Substitution series for a minibinder against the TabA homolog

The target is the toxin-antitoxin biofilm protein TabA homolog from Shigella flexneri.

Target sequence: MIIGNIHNLQPWLPQELRQAIEHIKAHVTAETPKGKHDIEGNRLFYLISEDMTEPYEARRAEYHARYLDIQIVLKGQEGMTFSTQPAGAPDTDWLADKDIAFLPEGVDEKTVILNEGDFVVFYPGEVHKPLCAVGAPAQVRKAVVKMLMA

Starting binder sequence: SEAARRARQIRGLENLASLDFFEDIPEVIRRALRRSVESVGNPELTAAFDRVEADPSSEEAEAELRRLVRAAIRELRRQQ

Predicted starting complex, target first:
Amino acid sequence: MIIGNIHNLQPWLPQELRQAIEHIKAHVTAETPKGKHDIEGNRLFYLISEDMTEPYEARRAEYHARYLDIQIVLKGQEGMTFSTQPAGAPDTDWLADKDIAFLPEGVDEKTVILNEGDFVVFYPGEVHKPLCAVGAPAQVRKAVVKMLMA
Amino acid sequence: SEAARRARQIRGLENLASLDFFEDIPEVIRRALRRSVESVGNPELTAAFDRVEADPSSEEAEAELRRLVRAAIRELRRQQ
């Protein structure tokens, strides 16, 4: 897991992640359509989304097996949880079909708040819960970069 | 039990709400989501799911489906 801001990239940030974030900064605007945008076919792409945040208890904790996520807040504010513990057994296993699994309640969660320009990186196997409300539910615009890991 | 059934209903709807997009959903997942939606027994919710299946790129259909799913989750949780 890595957390930072797209306008203050740490010098130790892996080069491929830096390049992906610089691509978002160069190509994504307020007018960029929602949906999937290819950078390099299925190996590297990003999703532009706009959705309402929800109370933490209404969101599912999840992980991926094949793709790394770079989640960037473009507009608004997102609460998110993550865990430093290994994922337990999922109660919904869609890894083979959609590279996502959902976990039952009781995941050991730590909370972060992401403001505009903040990003978080989740590697395969890292448990996280996105789109949590900070206070009342609100709209957030995000870019989610998907990078296929070996 | 009714509590276990309601928990499964909520989990299925939460899985749906937790997906980023409804485009290119694999068939096995789409069928699971449809079963979850239909288990609620709300014709308006089922019709909203049908509209998203018919046009997965429609922002209006997606927004309406998400609204109805969230409302159904709130109602089911209130019954707990």

All structures and effects on binding are computed, not measured, and reflect how a structure prediction model scores the interface.

Round 1 tests R66->Y in binder helix 4, where the arginine forms a salt bridge with target D51. The variant scores far below the starting design, which remains the baseline. It cannot be placed reliably on the target, possibly because a neutral ring cannot replace the charge pairing.

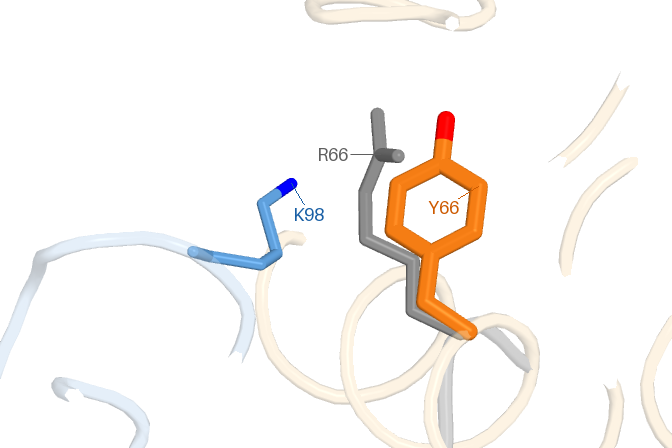
R66->Y near target K98, with the old binder overlaid on the new pose; close-ups show the old side chain gray, the new one orange and target residues blue. Only one of the repeated predictions is pictured each time, with dashes for its possible hydrogen bonds; the discussion ignores those that don't recur across predictions.

Round 2 makes R11->Y in helix 1. The arginine lies against target R60 and D91, forming a salt bridge with the latter. This design is inferior by the score, and its placement is uncertain. The attraction to D91 may outweigh any repulsion from R60.

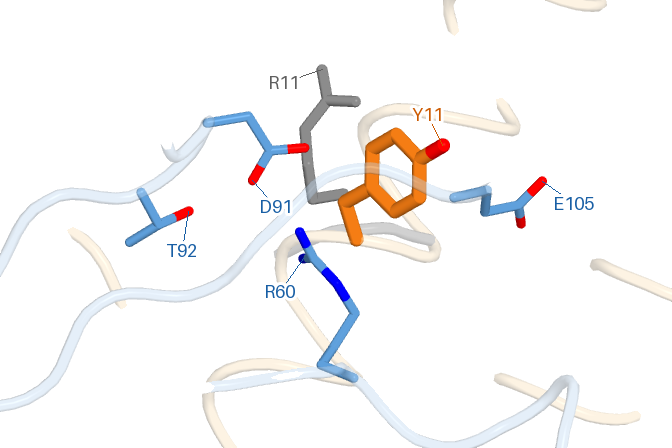
R11->Y with target R60, D91, T92 and E105.

In round 3, S18->W replaces a helix 1 serine that rests on target F102. The score is essentially unchanged, and serine stays. Tryptophan contacts target R60 and F102 and hydrogen bonds to the A58 backbone. Binder R11 and E14 lose their packing against R60, so gains and losses may cancel.

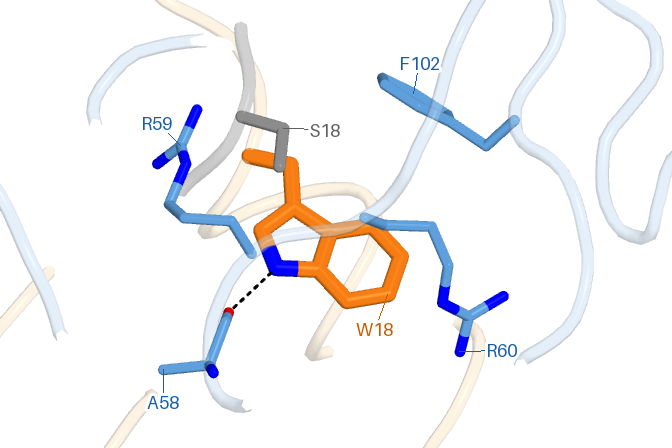
S18->W with target A58, R59, R60 and F102.

Round 4 introduces D20->Q in the loop after helix 1, where aspartate grazes target L47. The variant scores far above the baseline and replaces it. Glutamine makes only light contact with target S49, D51, L131 and V144. The likely benefit is the removal of a negative charge from a partly hydrophobic site beside acidic D51.

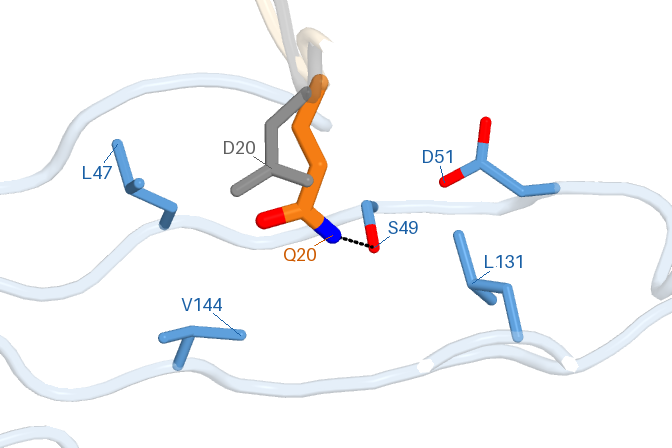
D20->Q with target L47, S49, D51, L131 and V144.

Round 5 combines F21->S + E59->D. Binder F21, in the loop, covers target L47, I48 and S49, while E59 in helix 4 touches target K34. The pair is far inferior by the score and yields no dependable complex. Losing the ring's hydrophobic contact is a plausible cause, although this round alone cannot separate the substitutions.

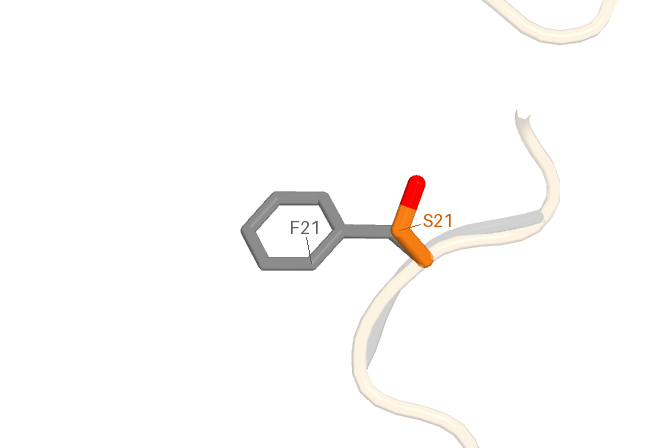
F21->S, with the old binder overlaid on the new pose and no target residue near enough to draw.

Round 6 changes the same two residues with F21->M + E59->D. This pair scores level with the baseline and is not kept. Methionine lies against target G35, K36 and L47, and the aspartate just reaches target K34. Since both pairs contain D59, the previous drop traces to serine, suggesting that position 21 needs hydrophobic bulk but not necessarily a ring.

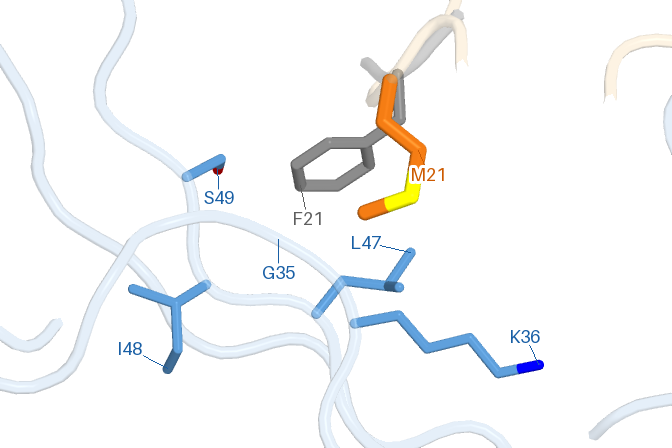
F21->M with target G35, K36, L47, I48 and S49.

Round 7 tests L33->F in helix 2, where leucine contacts target W94. The result scores below the baseline. Phenylalanine still meets W94, but binder L19 loses its contacts with target W94 and K98. The larger ring may displace a neighbor from their shared surface.

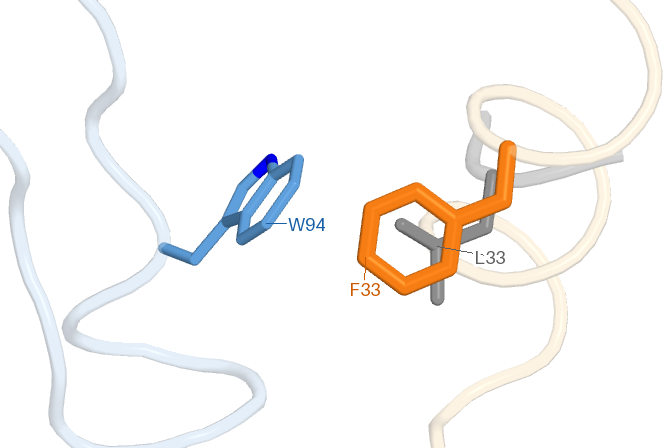
L33->F with target W94.

In round 8, A17->L enlarges a helix 1 alanine that lightly touches target R59. The score holds about steady, and the baseline is retained. Leucine makes a backbone hydrogen bond with R59, and binder R70 gains contact with target M52, but the added side chain finds no clear packing partner.

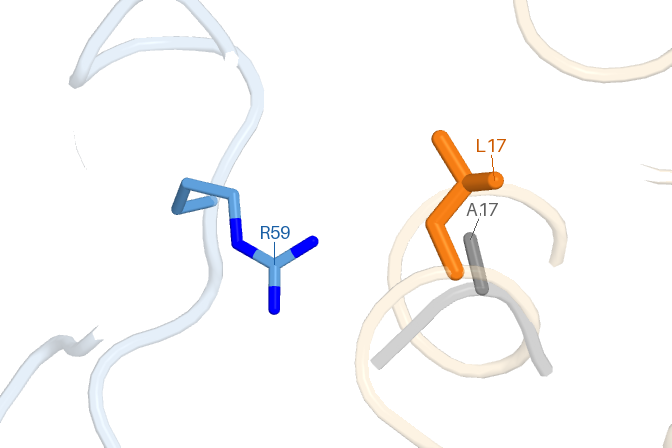
A17->L with target R59.

Round 9 makes P26->Y at a loop proline resting against target D97. By the score, the variant is inferior. Tyrosine keeps that contact, while binder R70 loses packing against target E54. The local contacts explain little, though proline's rigidity may help shape the loop.

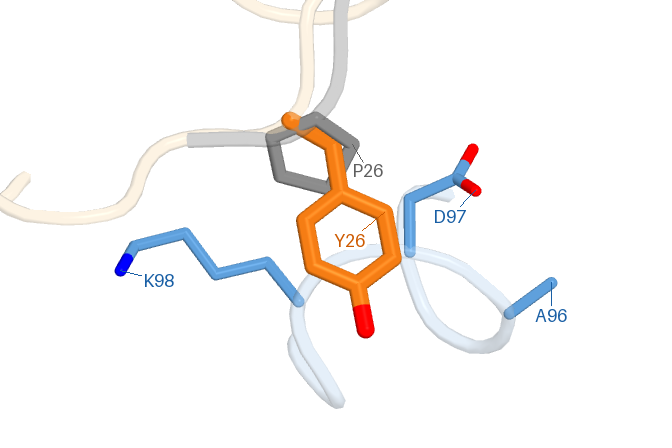
P26->Y with target A96, D97 and K98.

Round 10 places I29->Q in helix 2, where isoleucine sits against target W94, D97 and K98. The design scores far below the baseline, with no trustworthy binding geometry. A polar amide is probably a poor match for the tryptophan ring and the aliphatic part of the lysine.

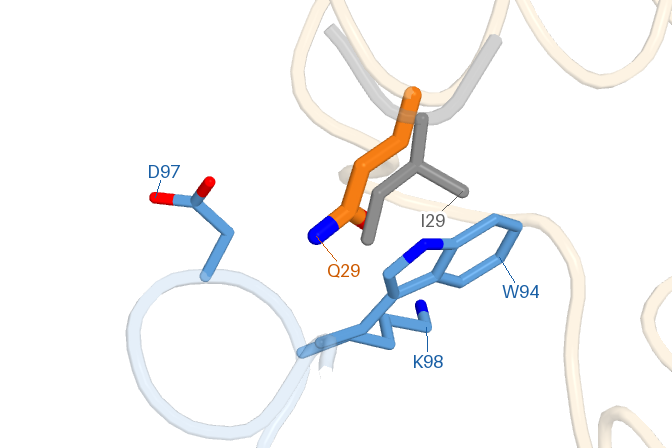
I29->Q with target W94, D97 and K98.

Round 11 pairs E14->G + E59->D. Binder E14 in helix 1 leans on target R60, and binder E59 on target K34. The pair is superior by the score and becomes the baseline. Glycine hardly contacts R60, while aspartate forms a salt bridge with K34. Binder Q20 and R77 gain hydrogen bonds to target D51 and the E57 backbone, respectively. The salt bridge may contribute, but neither substitution is tested alone.

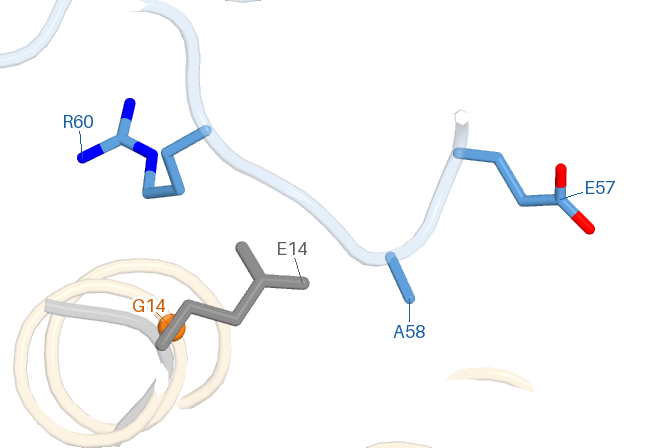
E14->G with target E57, A58 and R60.

Round 12 applies A17->L to this baseline, in which alanine has a backbone hydrogen bond with target R59. The variant scores above the baseline and is carried forward. Leucine only brushes R59, but binder R11 gains a salt bridge with target D91 and binder R70 reaches target M52. The benefit appears indirect and, given round 8, dependent on binder G14, D59 or both.

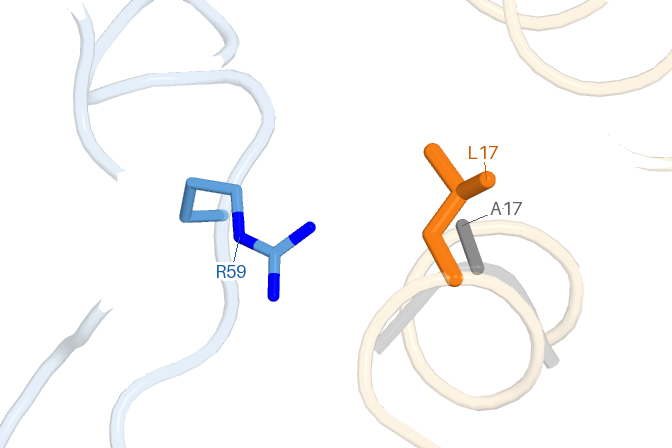
A17->L with target R59.

In round 13, I29->V shortens the side chain lying on target W94, D97 and K98. The two designs score alike, so isoleucine remains. Valine retains only W94, which binder A32 now also touches. Set beside the glutamine result, this suggests that hydrophobic contact with W94 is the main requirement here.

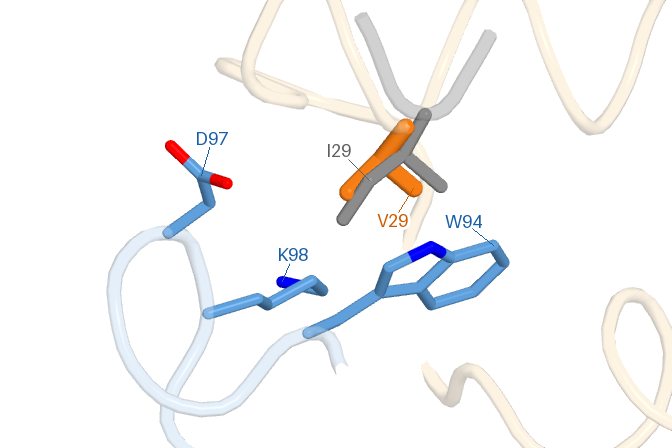
I29->V with target W94, D97 and K98.

Round 14 tests L17->Y + D24->Q. Binder L17 and loop residue D24 make glancing contact with target R59 and K98, respectively. The combination scores below the baseline. Tyrosine touches target E54 and R59 and hydrogen bonds to E54, while glutamine skims target K36, L47 and K98. Both contacts gained in round 12 disappear, which may explain the decline, though neither substitution can be singled out.

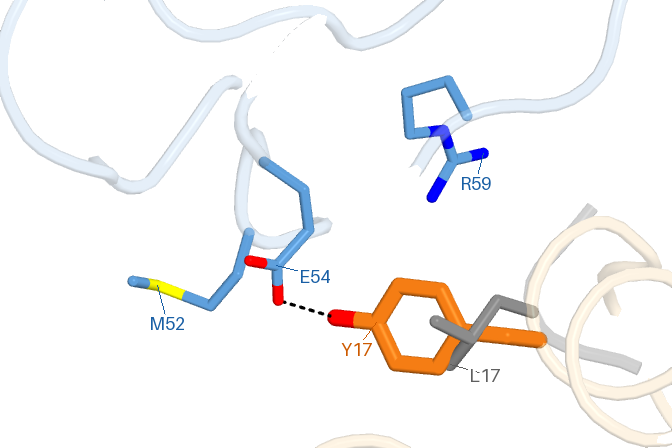
L17->Y with target M52, E54 and R59.

Round 15 introduces F21->M + D24->Y in the loop, where phenylalanine contacts target G35, L47 and S49 and aspartate grazes target K98. The score shows no real change, and the pair is set aside. Methionine keeps L47 and S49, while tyrosine covers target G35 and K36 and hydrogen bonds to the K36 backbone. These gains may be offset as binder R11 loses its salt bridge to target D91 and binder Q20 its bond to target D51.

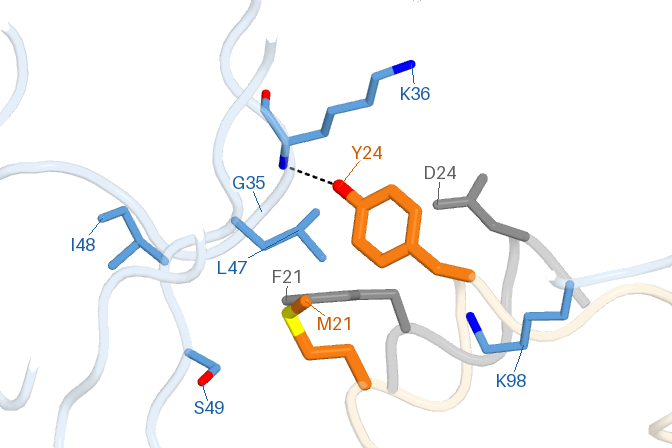
F21->M + D24->Y with target G35, K36, L47, I48, S49 and K98.

Round 16 makes R11->K, replacing an arginine that touches target R60 and pairs with target D91. The variant scores on a par with the baseline and is not adopted. Lysine rests against D91 and hydrogen bonds to its backbone. Given the tyrosine result, a flexible, positive side chain seems to matter more than the exact salt bridge.

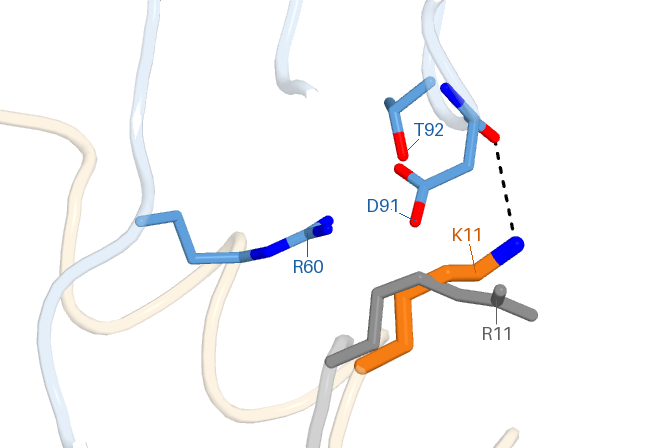
R11->K with target R60, D91 and T92.

In round 17, Q20->H exchanges the glutamine that hydrogen bonds to target D51. Neither design is clearly superior by the score, and glutamine stays. Histidine preserves the bond and adds contact with target S49, consistent with a site that accepts nonacidic hydrogen bond donors.

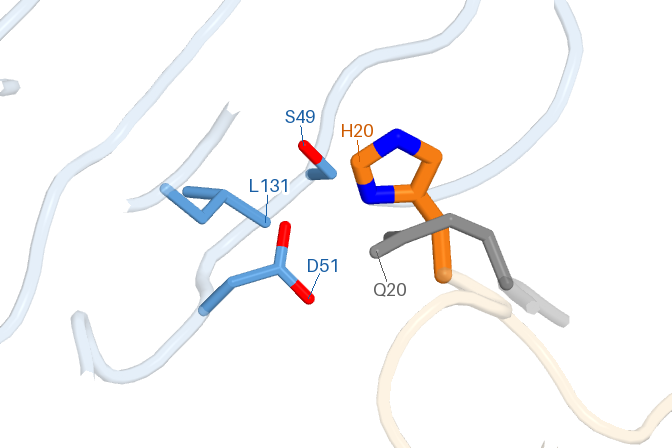
Q20->H with target S49, D51 and L131.

Round 18 combines R70->E + R77->K in helix 4. Binder R70 touches target M52 and forms a salt bridge with E54, while binder R77 bonds to the target E57 backbone and pairs with E105. The variant is far inferior by the score and has no reliable placement. Charge reversal beside E54 is a likely cause, but the lysine may also contribute.

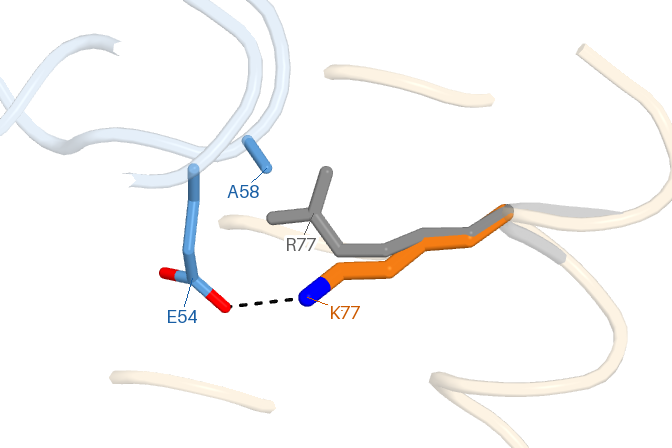
R77->K near target E54 and A58, with the old binder overlaid on the new pose.

Round 19 tests V28->K in helix 2, where valine meets target D97. The score is about the same, and the baseline stands. Lysine scarcely reaches D97 and forms no salt bridge, so its charge probably adds little. Binder Q20 meanwhile shifts its hydrogen bond from target D51 to S49.

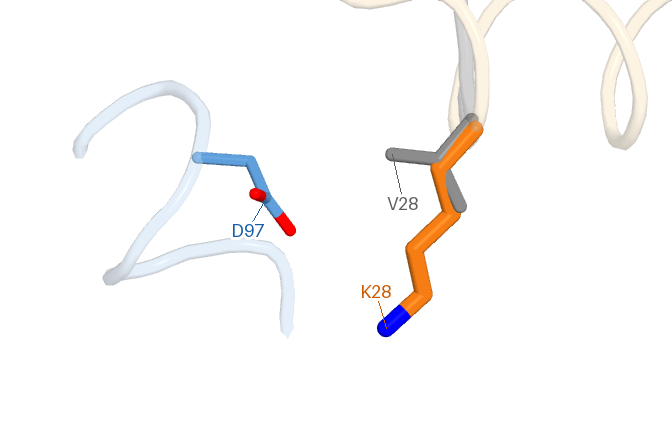
V28->K with target D97.

The best design overall is that of round 12, which carries E14->G + A17->L + D20->Q + E59->D. It scores far above the starting design, and its interface is predicted with confidence.

Final binder sequence: SEAARRARQIRGLGNLLSLQFFEDIPEVIRRALRRSVESVGNPELTAAFDRVEADPSSDEAEAELRRLVRAAIRELRRQQ

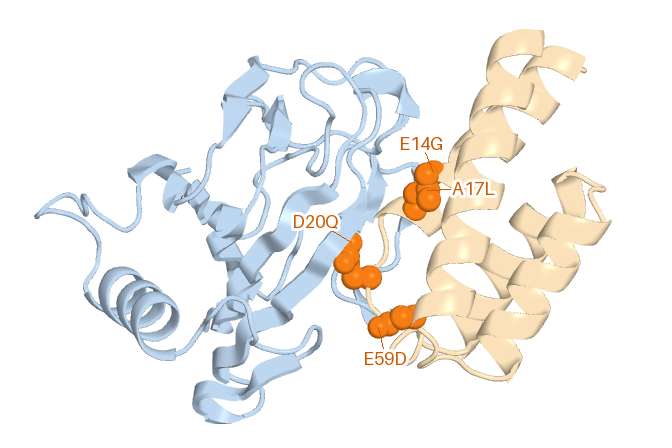
The final complex, with the target pale blue, the binder pale orange and side chains that differ from the start as orange spheres.

The predictions favor a binder that covers two hydrophobic sites and complements the target's acidic residues. Binder position 21 needs a sizable nonpolar side chain, phenylalanine or methionine, against target L47. Position 29 needs one such as isoleucine or valine against target W94. Binder N15 and L19 also contact W94, and N15 hydrogen bonds to target R60 and T92, but neither position is varied.

Among polar contacts, the predictions favor arginine or lysine at binder position 11 beside target D91, and glutamine or histidine at 20 beside target D51. They also favor keeping binder R66, although its initial salt bridge is absent from the final model, and the R70 and R77 pair facing target E54 and E105. Binder G14 and D59 are favored together, with L17 helping in that background.

Choices to avoid for predicted binding are aspartate at binder position 20, polar replacements at 21 or 29, and the aromatic substitutions tried at 11, 26, 33 and 66. The pairs L17->Y + D24->Q and R70->E + R77->K are also disfavored. Extra local contacts offer little expected gain when they cost existing ones elsewhere.